# A minibinder for an Xre/MbcA/ParS-like antitoxin protein

The binder covers a surface made of a helical patch rich in methionine and aromatic side chains, a proline-containing loop and the C-terminal tail. The target is the antitoxin Xre/MbcA/ParS-like toxin-binding domain-containing protein of Rhodoferax ferrireducens.

Target sequence: MNSPKGTASPHDAAFDTLLAIAHQMLQDNADAQAMDFDVVTWLTTWIEQPLPALGGVTPASLMVTQAGVELVSDVLKSMASGAYR

Starting binder, 92 residues: PGLFELFKELDEKESKRLVALAIASLSFLLALVKSSKGKKYRRKYLRLVRRNQRNYRSAVYKHITDEEEREEILEALDKDFNELIDYIEALD

Backbone model:
């Protein structure tokens, strides 16, 4: 069982991509106050929520393809900046 | 009426997408505000929420060409963002 570290599956790699985006969001907008925000827990829950921005599907359902990860990434980036694309 | 009610009425694809993203942004901002206990970060939260409101208002003017639809979206956007601002201002 004990590979040196867990091997990143495609879904784990997708989650890490989104997590990096979420961290950047907090750095850009809420540097000091982000210390209390558990972004990992929030993101874990968020990817299971049906989103109107995705036509009612969950981010997790899209995170199985590169195109799906890009769609979810765009939603996440838009949330942070208020910049509609 | 708020953004979620308006979203259900809208048919135009770009308007629906813009409103859906505003809903997502408000949900995230509320989660952020609720995660921090109390008024320690009130000013920072207000700046962040107001900046997001300003940015979405700008996006409405830039991307929504129908005047009547634009006013409907702005009204719903301001209603929901102002409610979050009121919530933050009421924090103890």
């Amino acid at each position: 069982m004990n590979s040196p570290k867990g091997t990143a599956s495609p879904h784990d790699a997708a989650f890490d991509t989104l997590l990096a985006i979420a961290h950047q969001m907090l750095q850009d907008n809420a540097d000091a106050q982000a210390m209390d925000f558990d972004v990992v827990t929030w993101l874990t829950t968020w990817i299971e929520q049906p989103l109107p921005a995705l036509g009612g599907v969950t981010p997790a359902s899209l995170m199985v393809t590169q195109a799906g990860v890009e769609l979810v990434s765009d939603v996440l980036k838009s949330m942070a900046s208020g910049a509609y694309r | 009426p708020g953004l979620f009610e308006l979203f259900k009425e809208l048919d135009e694809k770009e308007s629906k997408r813009l409103v859906a993203l505003a809903i997502a942004s408000l949900s995230f901002l509320l989660a952020l505000v609720k995660s921090s206990k109390g008024k320690k970060y009130r000013r920072k939260y207000l700046r962040l929420v107001r900046r997001n409101q300003r940015n979405y208002r700008s996006a409405v003017y830039k991307h929504i060409t129908d005047e009547e639809e634009r006013e409907e979206i702005l009204e719903a956007l301001d209603k929901d963002f102002n409610e979050l601002i009121d919530y933050i201002e009421a924090l103890d």

All structures and effects on binding described here come from computation, not measurement. Each variant is made from, and compared with, the best design so far, called the working design. Changes are always in the binder.

## Along the target's last helix

The first variant changes L to A at position 21 (helix 2) and L to I at position 48 (helix 3). L21 rests against target V75, S78 and Y84, and L48 against target N29. It ranks far worse. I48 keeps its contact, but A21 reaches only Y84, so lost packing is the likely cost.

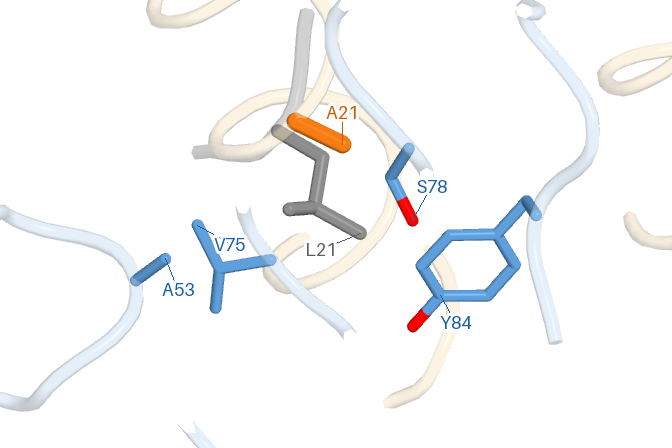
L to A at position 21 near target V75, S78 and Y84, with the old side chain gray, the new one orange and target residues blue. Only one of the repeated predictions is pictured each time, with dashes for its possible hydrogen bonds; the text goes by what most predictions agree on, which may be fewer bonds.

Next come S to W at position 25 and A to Y at position 59. S25 hydrogen-bonds to the backbone of target M79, while A59 grazes target Y84. Predicted binding is greatly reduced. No reliable complex emerges, perhaps because one or both rings lack room.

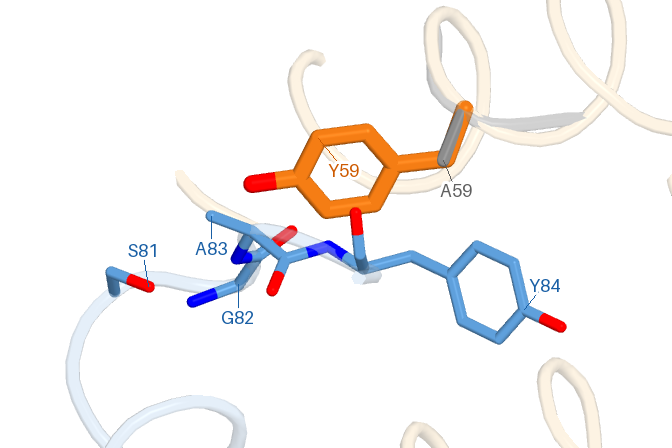
A to Y at position 59, laid onto the earlier design's pose, near target G82 and Y84.

## The methionine-rich patch and its surroundings

Changing F to W at position 28 alters a helix 2 residue that sits among target M25, F37, W42 and M79. The variant ranks better and becomes the working design. W28 touches M25, W42 and M79, while binder R51 and N52 gain hydrogen bonds to the target backbone. The larger ring may seat both helices better.

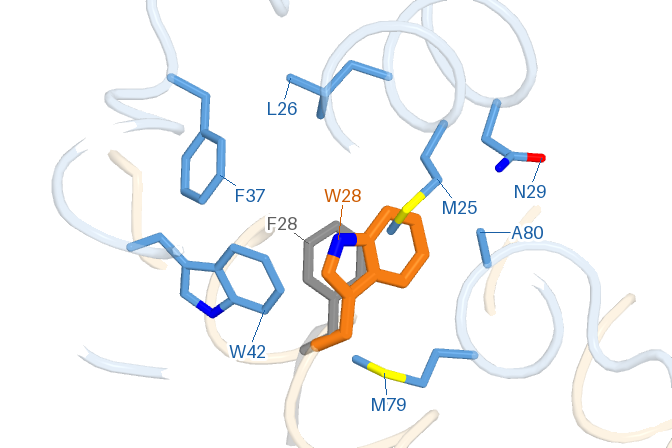
F to W at position 28 among target M25, F37, W42 and M79.

F to M at position 7, in helix 1, is paired with L to Y at position 32. The old residues touch target P52 and F37, respectively. This variant scores far below the working design. Its placement is uncertain, so contacts cannot explain why.

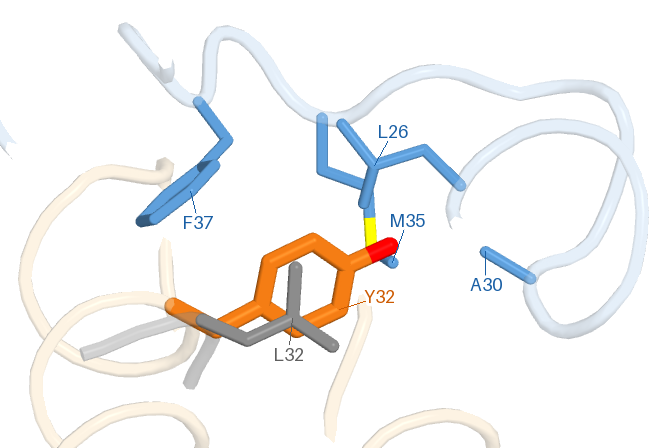
L to Y at position 32 near target L26, M35 and F37.

Another variant changes F to Y at position 7, against target P52, and L to A at position 48, against target N29. Predicted binding is improved, and both changes carry forward. Both contacts persist. Target N29 trades its hydrogen bond with binder R51 for one with W28, and binder L32 and K44 gain contacts nearby, suggesting that this edge settles differently.

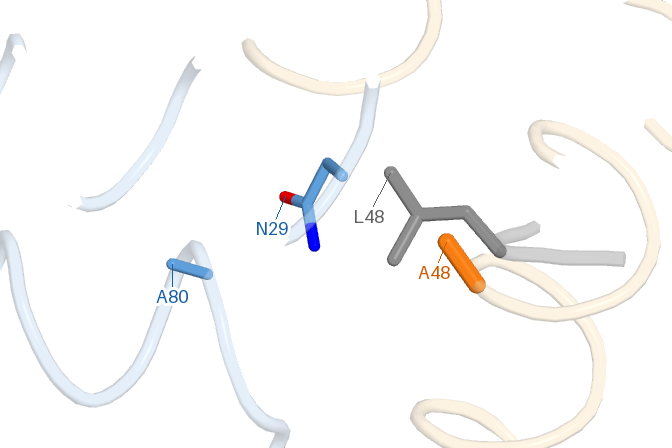
L to A at position 48 near target N29 and A80.

W to F at position 28 comes with Y to F at position 56. W28 now spans target M25, L26, F37, W42 and M79 besides bonding to N29, while Y56 hydrogen-bonds to target S78 and touches G82. The pair ranks far worse. Neither phenylalanine keeps those hydrogen bonds, so losing the indole NH, the hydroxyl or both may be responsible.

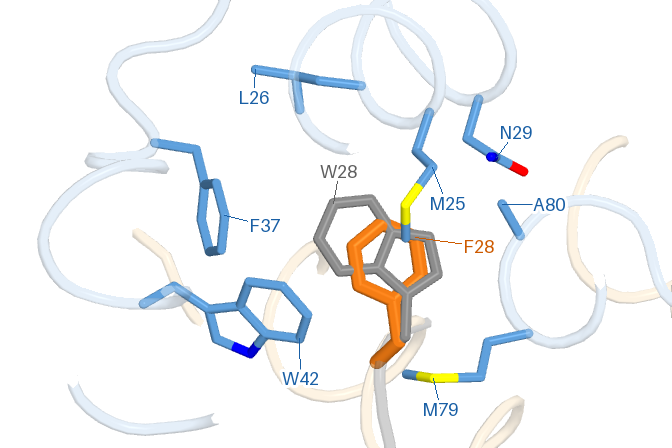
W to F at position 28 near target M25, N29, W42 and M79.

## Around binder helix 2

Changing L to G at position 30 removes a side chain with no lasting target contact. Predicted binding is essentially unchanged, and the working design stays. Glycine makes no lasting contact either, which probably explains the tolerance, although binder K44 gains a bond to the backbone of target A30.

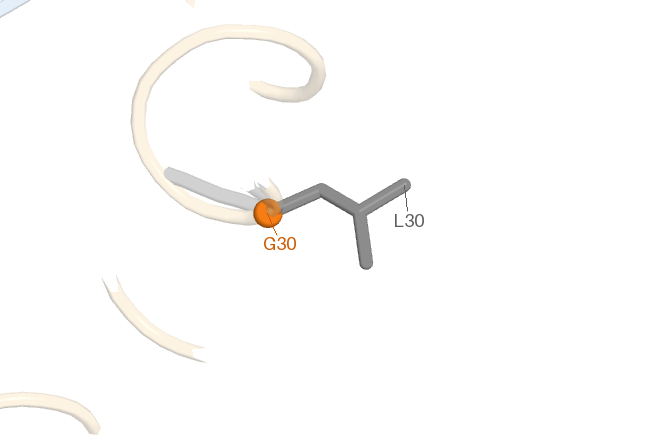
L to G at position 30, with no target residue close enough to draw.

A to R at position 20 is combined with A to K at position 31. A20 lies against target P52 and A53, and A31 brushes target F37 and W42. The variant is predicted to weaken binding sharply. It has no dependable pose, possibly because long, charged side chains fit these nonpolar spots poorly.

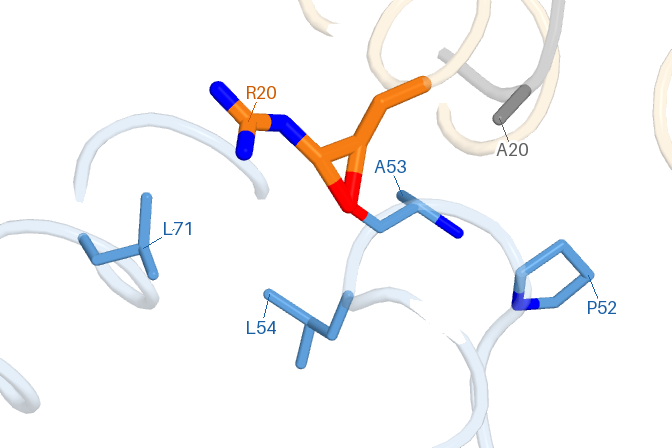
A to R at position 20 near target P52, A53 and L54.

On its own, W to F at position 28 replaces the ring that spans the patch and bonds to target N29. It scores far below the working design. F28 retains target M25, F37 and W42 but loses L26, M79 and N29, and binder E14 and S25 lose hydrogen bonds. Tryptophan's breadth and its NH probably both matter.

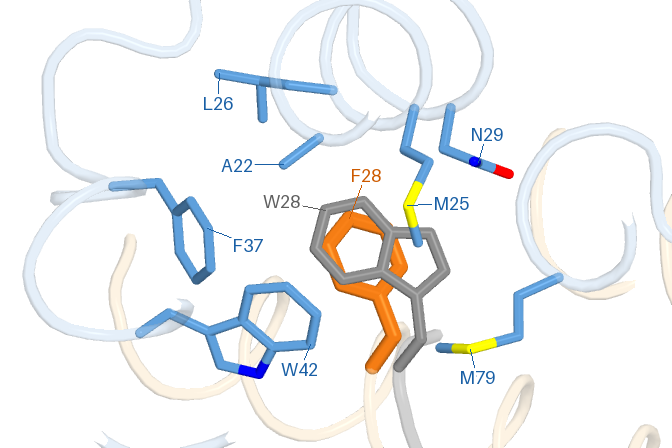
W to F at position 28 near target L26, N29, F37 and M79.

L to I at position 18 accompanies A to G at position 20. L18 touches target Y84, and A20 touches target P52 and A53. This variant ranks better and becomes the working design. I18 stays on Y84, G20 only skims the loop, and binder I23 now meets P52. Removing the methyl may let the loop settle against the helix, though neither change is isolated.

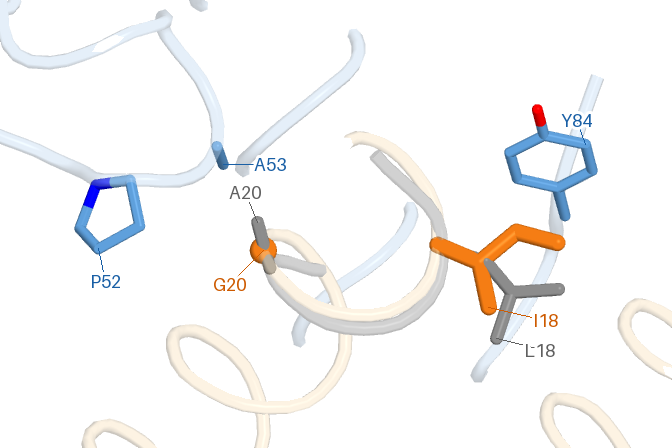
A to G at position 20 and L to I at position 18, with target P52, A53 and Y84.

## The rim and the target's tail

At opposite ends of the interface are S to R at position 35 and H to Y at position 63. The old residues contact target F37 and Y84, respectively. The variant ranks about the same and is not kept. Both contacts survive, and R35 adds a salt bridge to target D36, perhaps too exposed to water to contribute much.

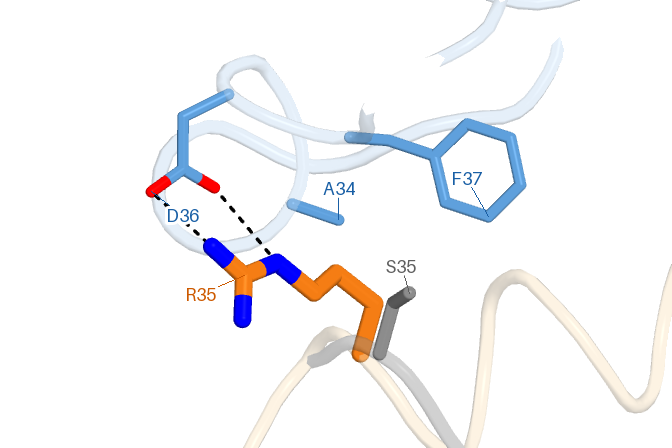
S to R at position 35 near target A34, D36 and F37.

S to M at position 25 and N to R at position 55 replace residues that hydrogen-bond to the backbones of target M79 and S81. Predicted binding is much reduced. Both bonds disappear: the methionine leans on target M79 and A80, while the arginine bonds to N29 and A80. Binder W28 also loses its bond to N29. Short polar side chains seem to match this backbone better.

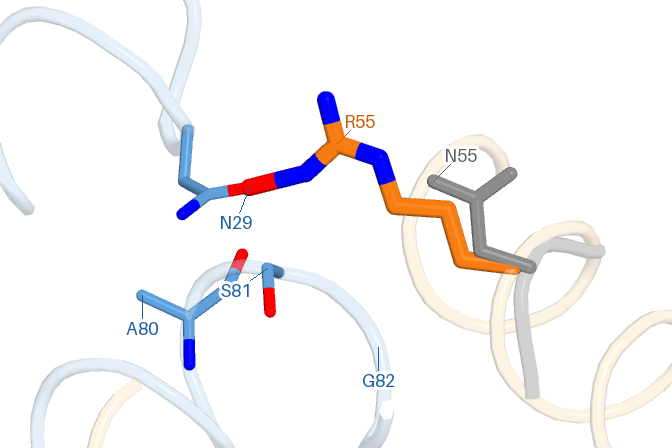
N to R at position 55, with the old binder laid onto the new pose, near target N29, A80 and S81.

## Where the patch meets the tail

W to Y at position 28 is joined by Y to W at position 56. W28 covers the patch, and Y56 bonds to target S78. The result ranks far worse. Y28 misses target L26 and N29, while W56 lies against target G82 and Y84 without bonding to S78. These aromatics apparently put their polar groups in unsuitable places.

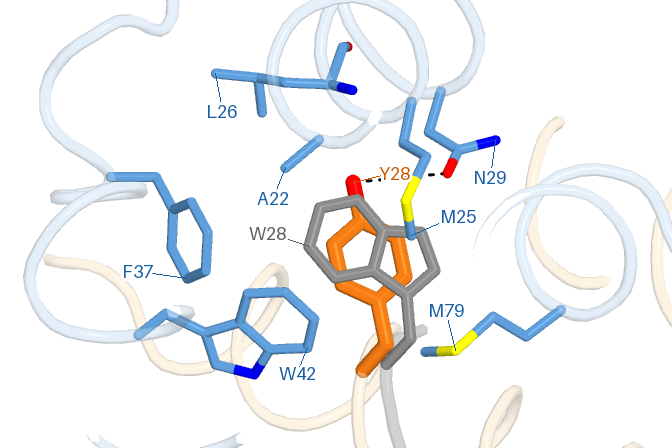
W to Y at position 28 among target M25, F37, W42 and M79.

Changing N to S at position 52 shortens a helix 3 residue that bonds to the backbones of target M79 and G82. It scores below the working design. S52 hardly reaches target S81 and G82, and binder Y56 loses its bonds to S78. Serine is probably too short to replace the amide's bridge.

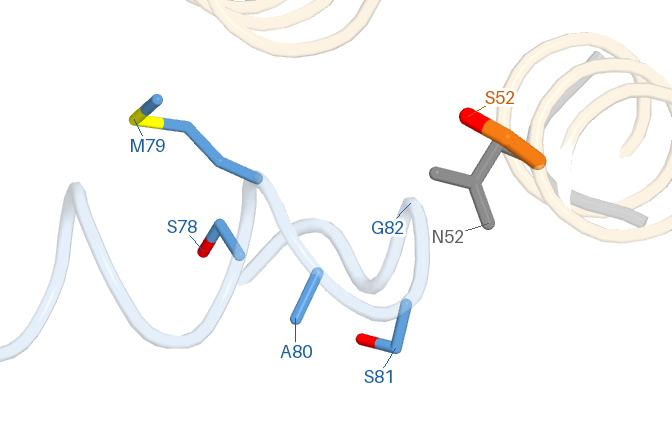
N to S at position 52 near target M79, S81 and G82.

W to F at position 28, in the patch, now comes with A to D at position 31, where alanine lightly touches target F37 and W42. The pair is predicted to weaken binding greatly. The aspartate hydrogen-bonds to W42, but F28 loses target L26, F37 and M79. Phenylalanine was already costly alone, so the aspartate's effect is unclear.

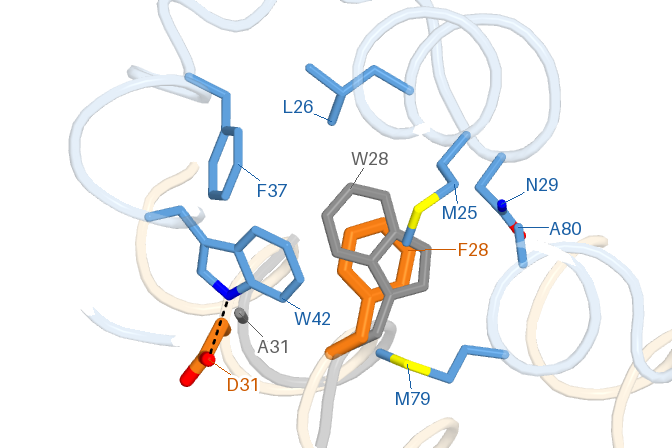
W to F at position 28 and A to D at position 31, near target F37, W42 and M79.

Another pairing is W to Y at position 28 with N to R at position 52, altering the patch contact and the bridge between target M79 and G82. It ranks far worse. Y28 touches only target W42 and M79. R52 bonds to the backbone of target A80, which binder R51 gives up. Both reduced packing and rearranged bonds probably contribute.

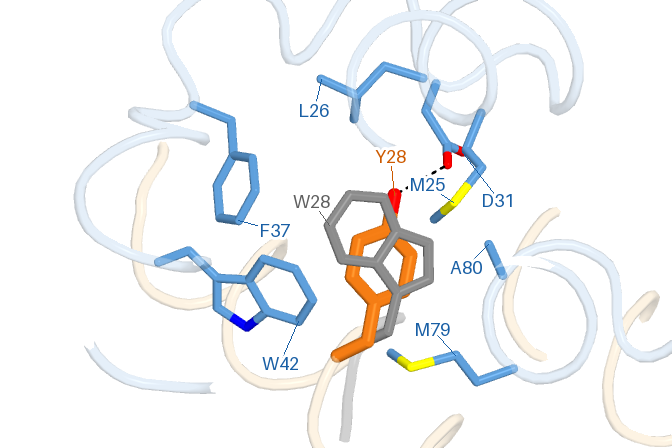
W to Y at position 28 near target W42, M79 and A80.

## From the proline loop across the interface

Y to F at position 7 and G to A at position 20 restore two starting residues. Y7 touches target P52 and bonds to its backbone, while G20 skims P52 and A53. Predicted binding is reduced. F7 keeps the contact without the bond, A20 presses on the loop, and binder I23 loses P52. Either the missing hydroxyl or the added methyl could be responsible.

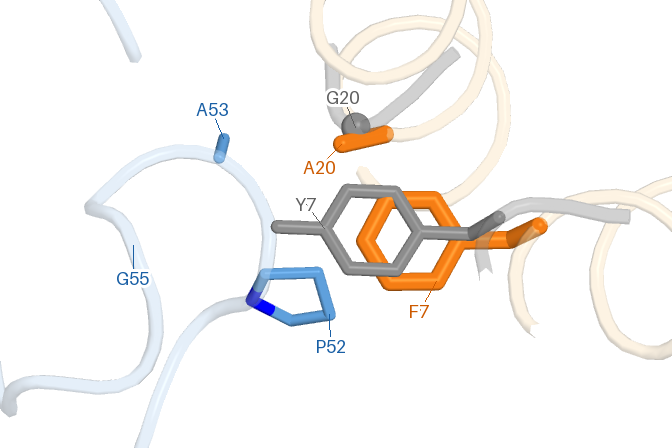
Y to F at position 7 and G to A at position 20, near target P52, A53 and G55.

R to K at position 17 goes with L to F at position 32. R17 lies against target Y84, and L32 against target N29 and F37. The variant scores far below the working design. K17 keeps Y84 and F32 adds target L26 and A30, while binder Y41 loses target D31. The contacts do not clearly explain so large a drop.

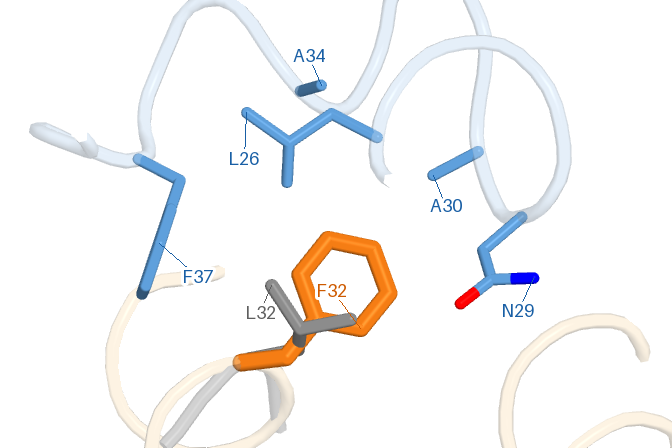
L to F at position 32 near target L26, N29, A30 and F37.

S to W at position 25 and W to I at position 28 replace the serine bonded to target M79 and the ring covering the patch. This ranks far worse. No trustworthy pose results, plausibly because position 25 is crowded while the patch is underfilled.

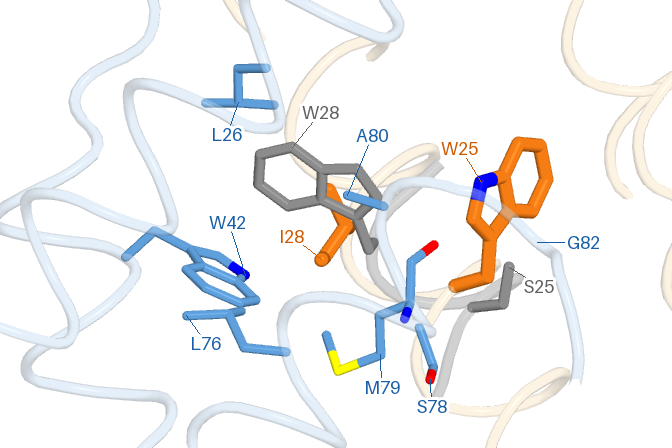
W to I at position 28 and S to W at position 25, near target W42, M79 and A80.

## What the predictions favor

The best design overall carries F to Y at position 7, L to I at position 18, A to G at position 20, F to W at position 28 and L to A at position 48. It ranks far better than the start, and its interface is confidently predicted.

Final sequence: PGLFELYKELDEKESKRIVGLAIASLSWLLALVKSSKGKKYRRKYLRAVRRNQRNYRSAVYKHITDEEEREEILEALDKDFNELIDYIEALD

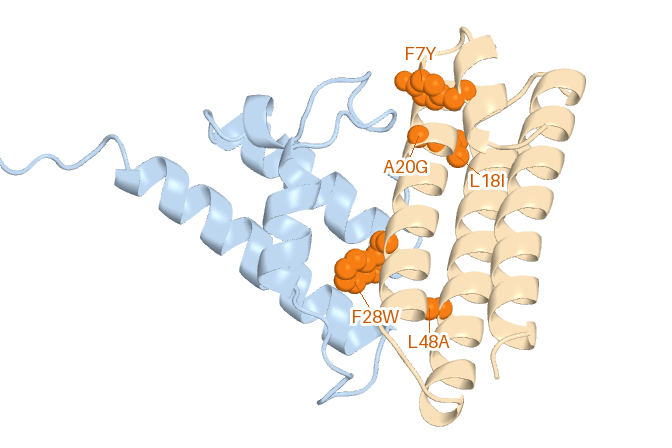
The final complex, with the target pale blue, the binder pale orange and side chains that differ from the start as orange spheres.

The predictions most clearly favor tryptophan at binder position 28, covering the hydrophobic patch and bonding to target N29. Along target S78 to G82, they favor well-placed hydrogen-bonding side chains: N52 and, on evidence from paired changes, S25, N55 and Y56. Paired changes also support leucines at 21 and 32 for packing, tyrosine at 7 and glycine at 20 beside target P52, and alanine at 48. Binder E14, R17, I18 and H63 surround target Y84.

The results argue against replacing W28, shortening N52, or putting bulky or charged residues at 20, 25 and 31. Extra contacts alone, even a salt bridge at the rim, do not guarantee better predicted binding.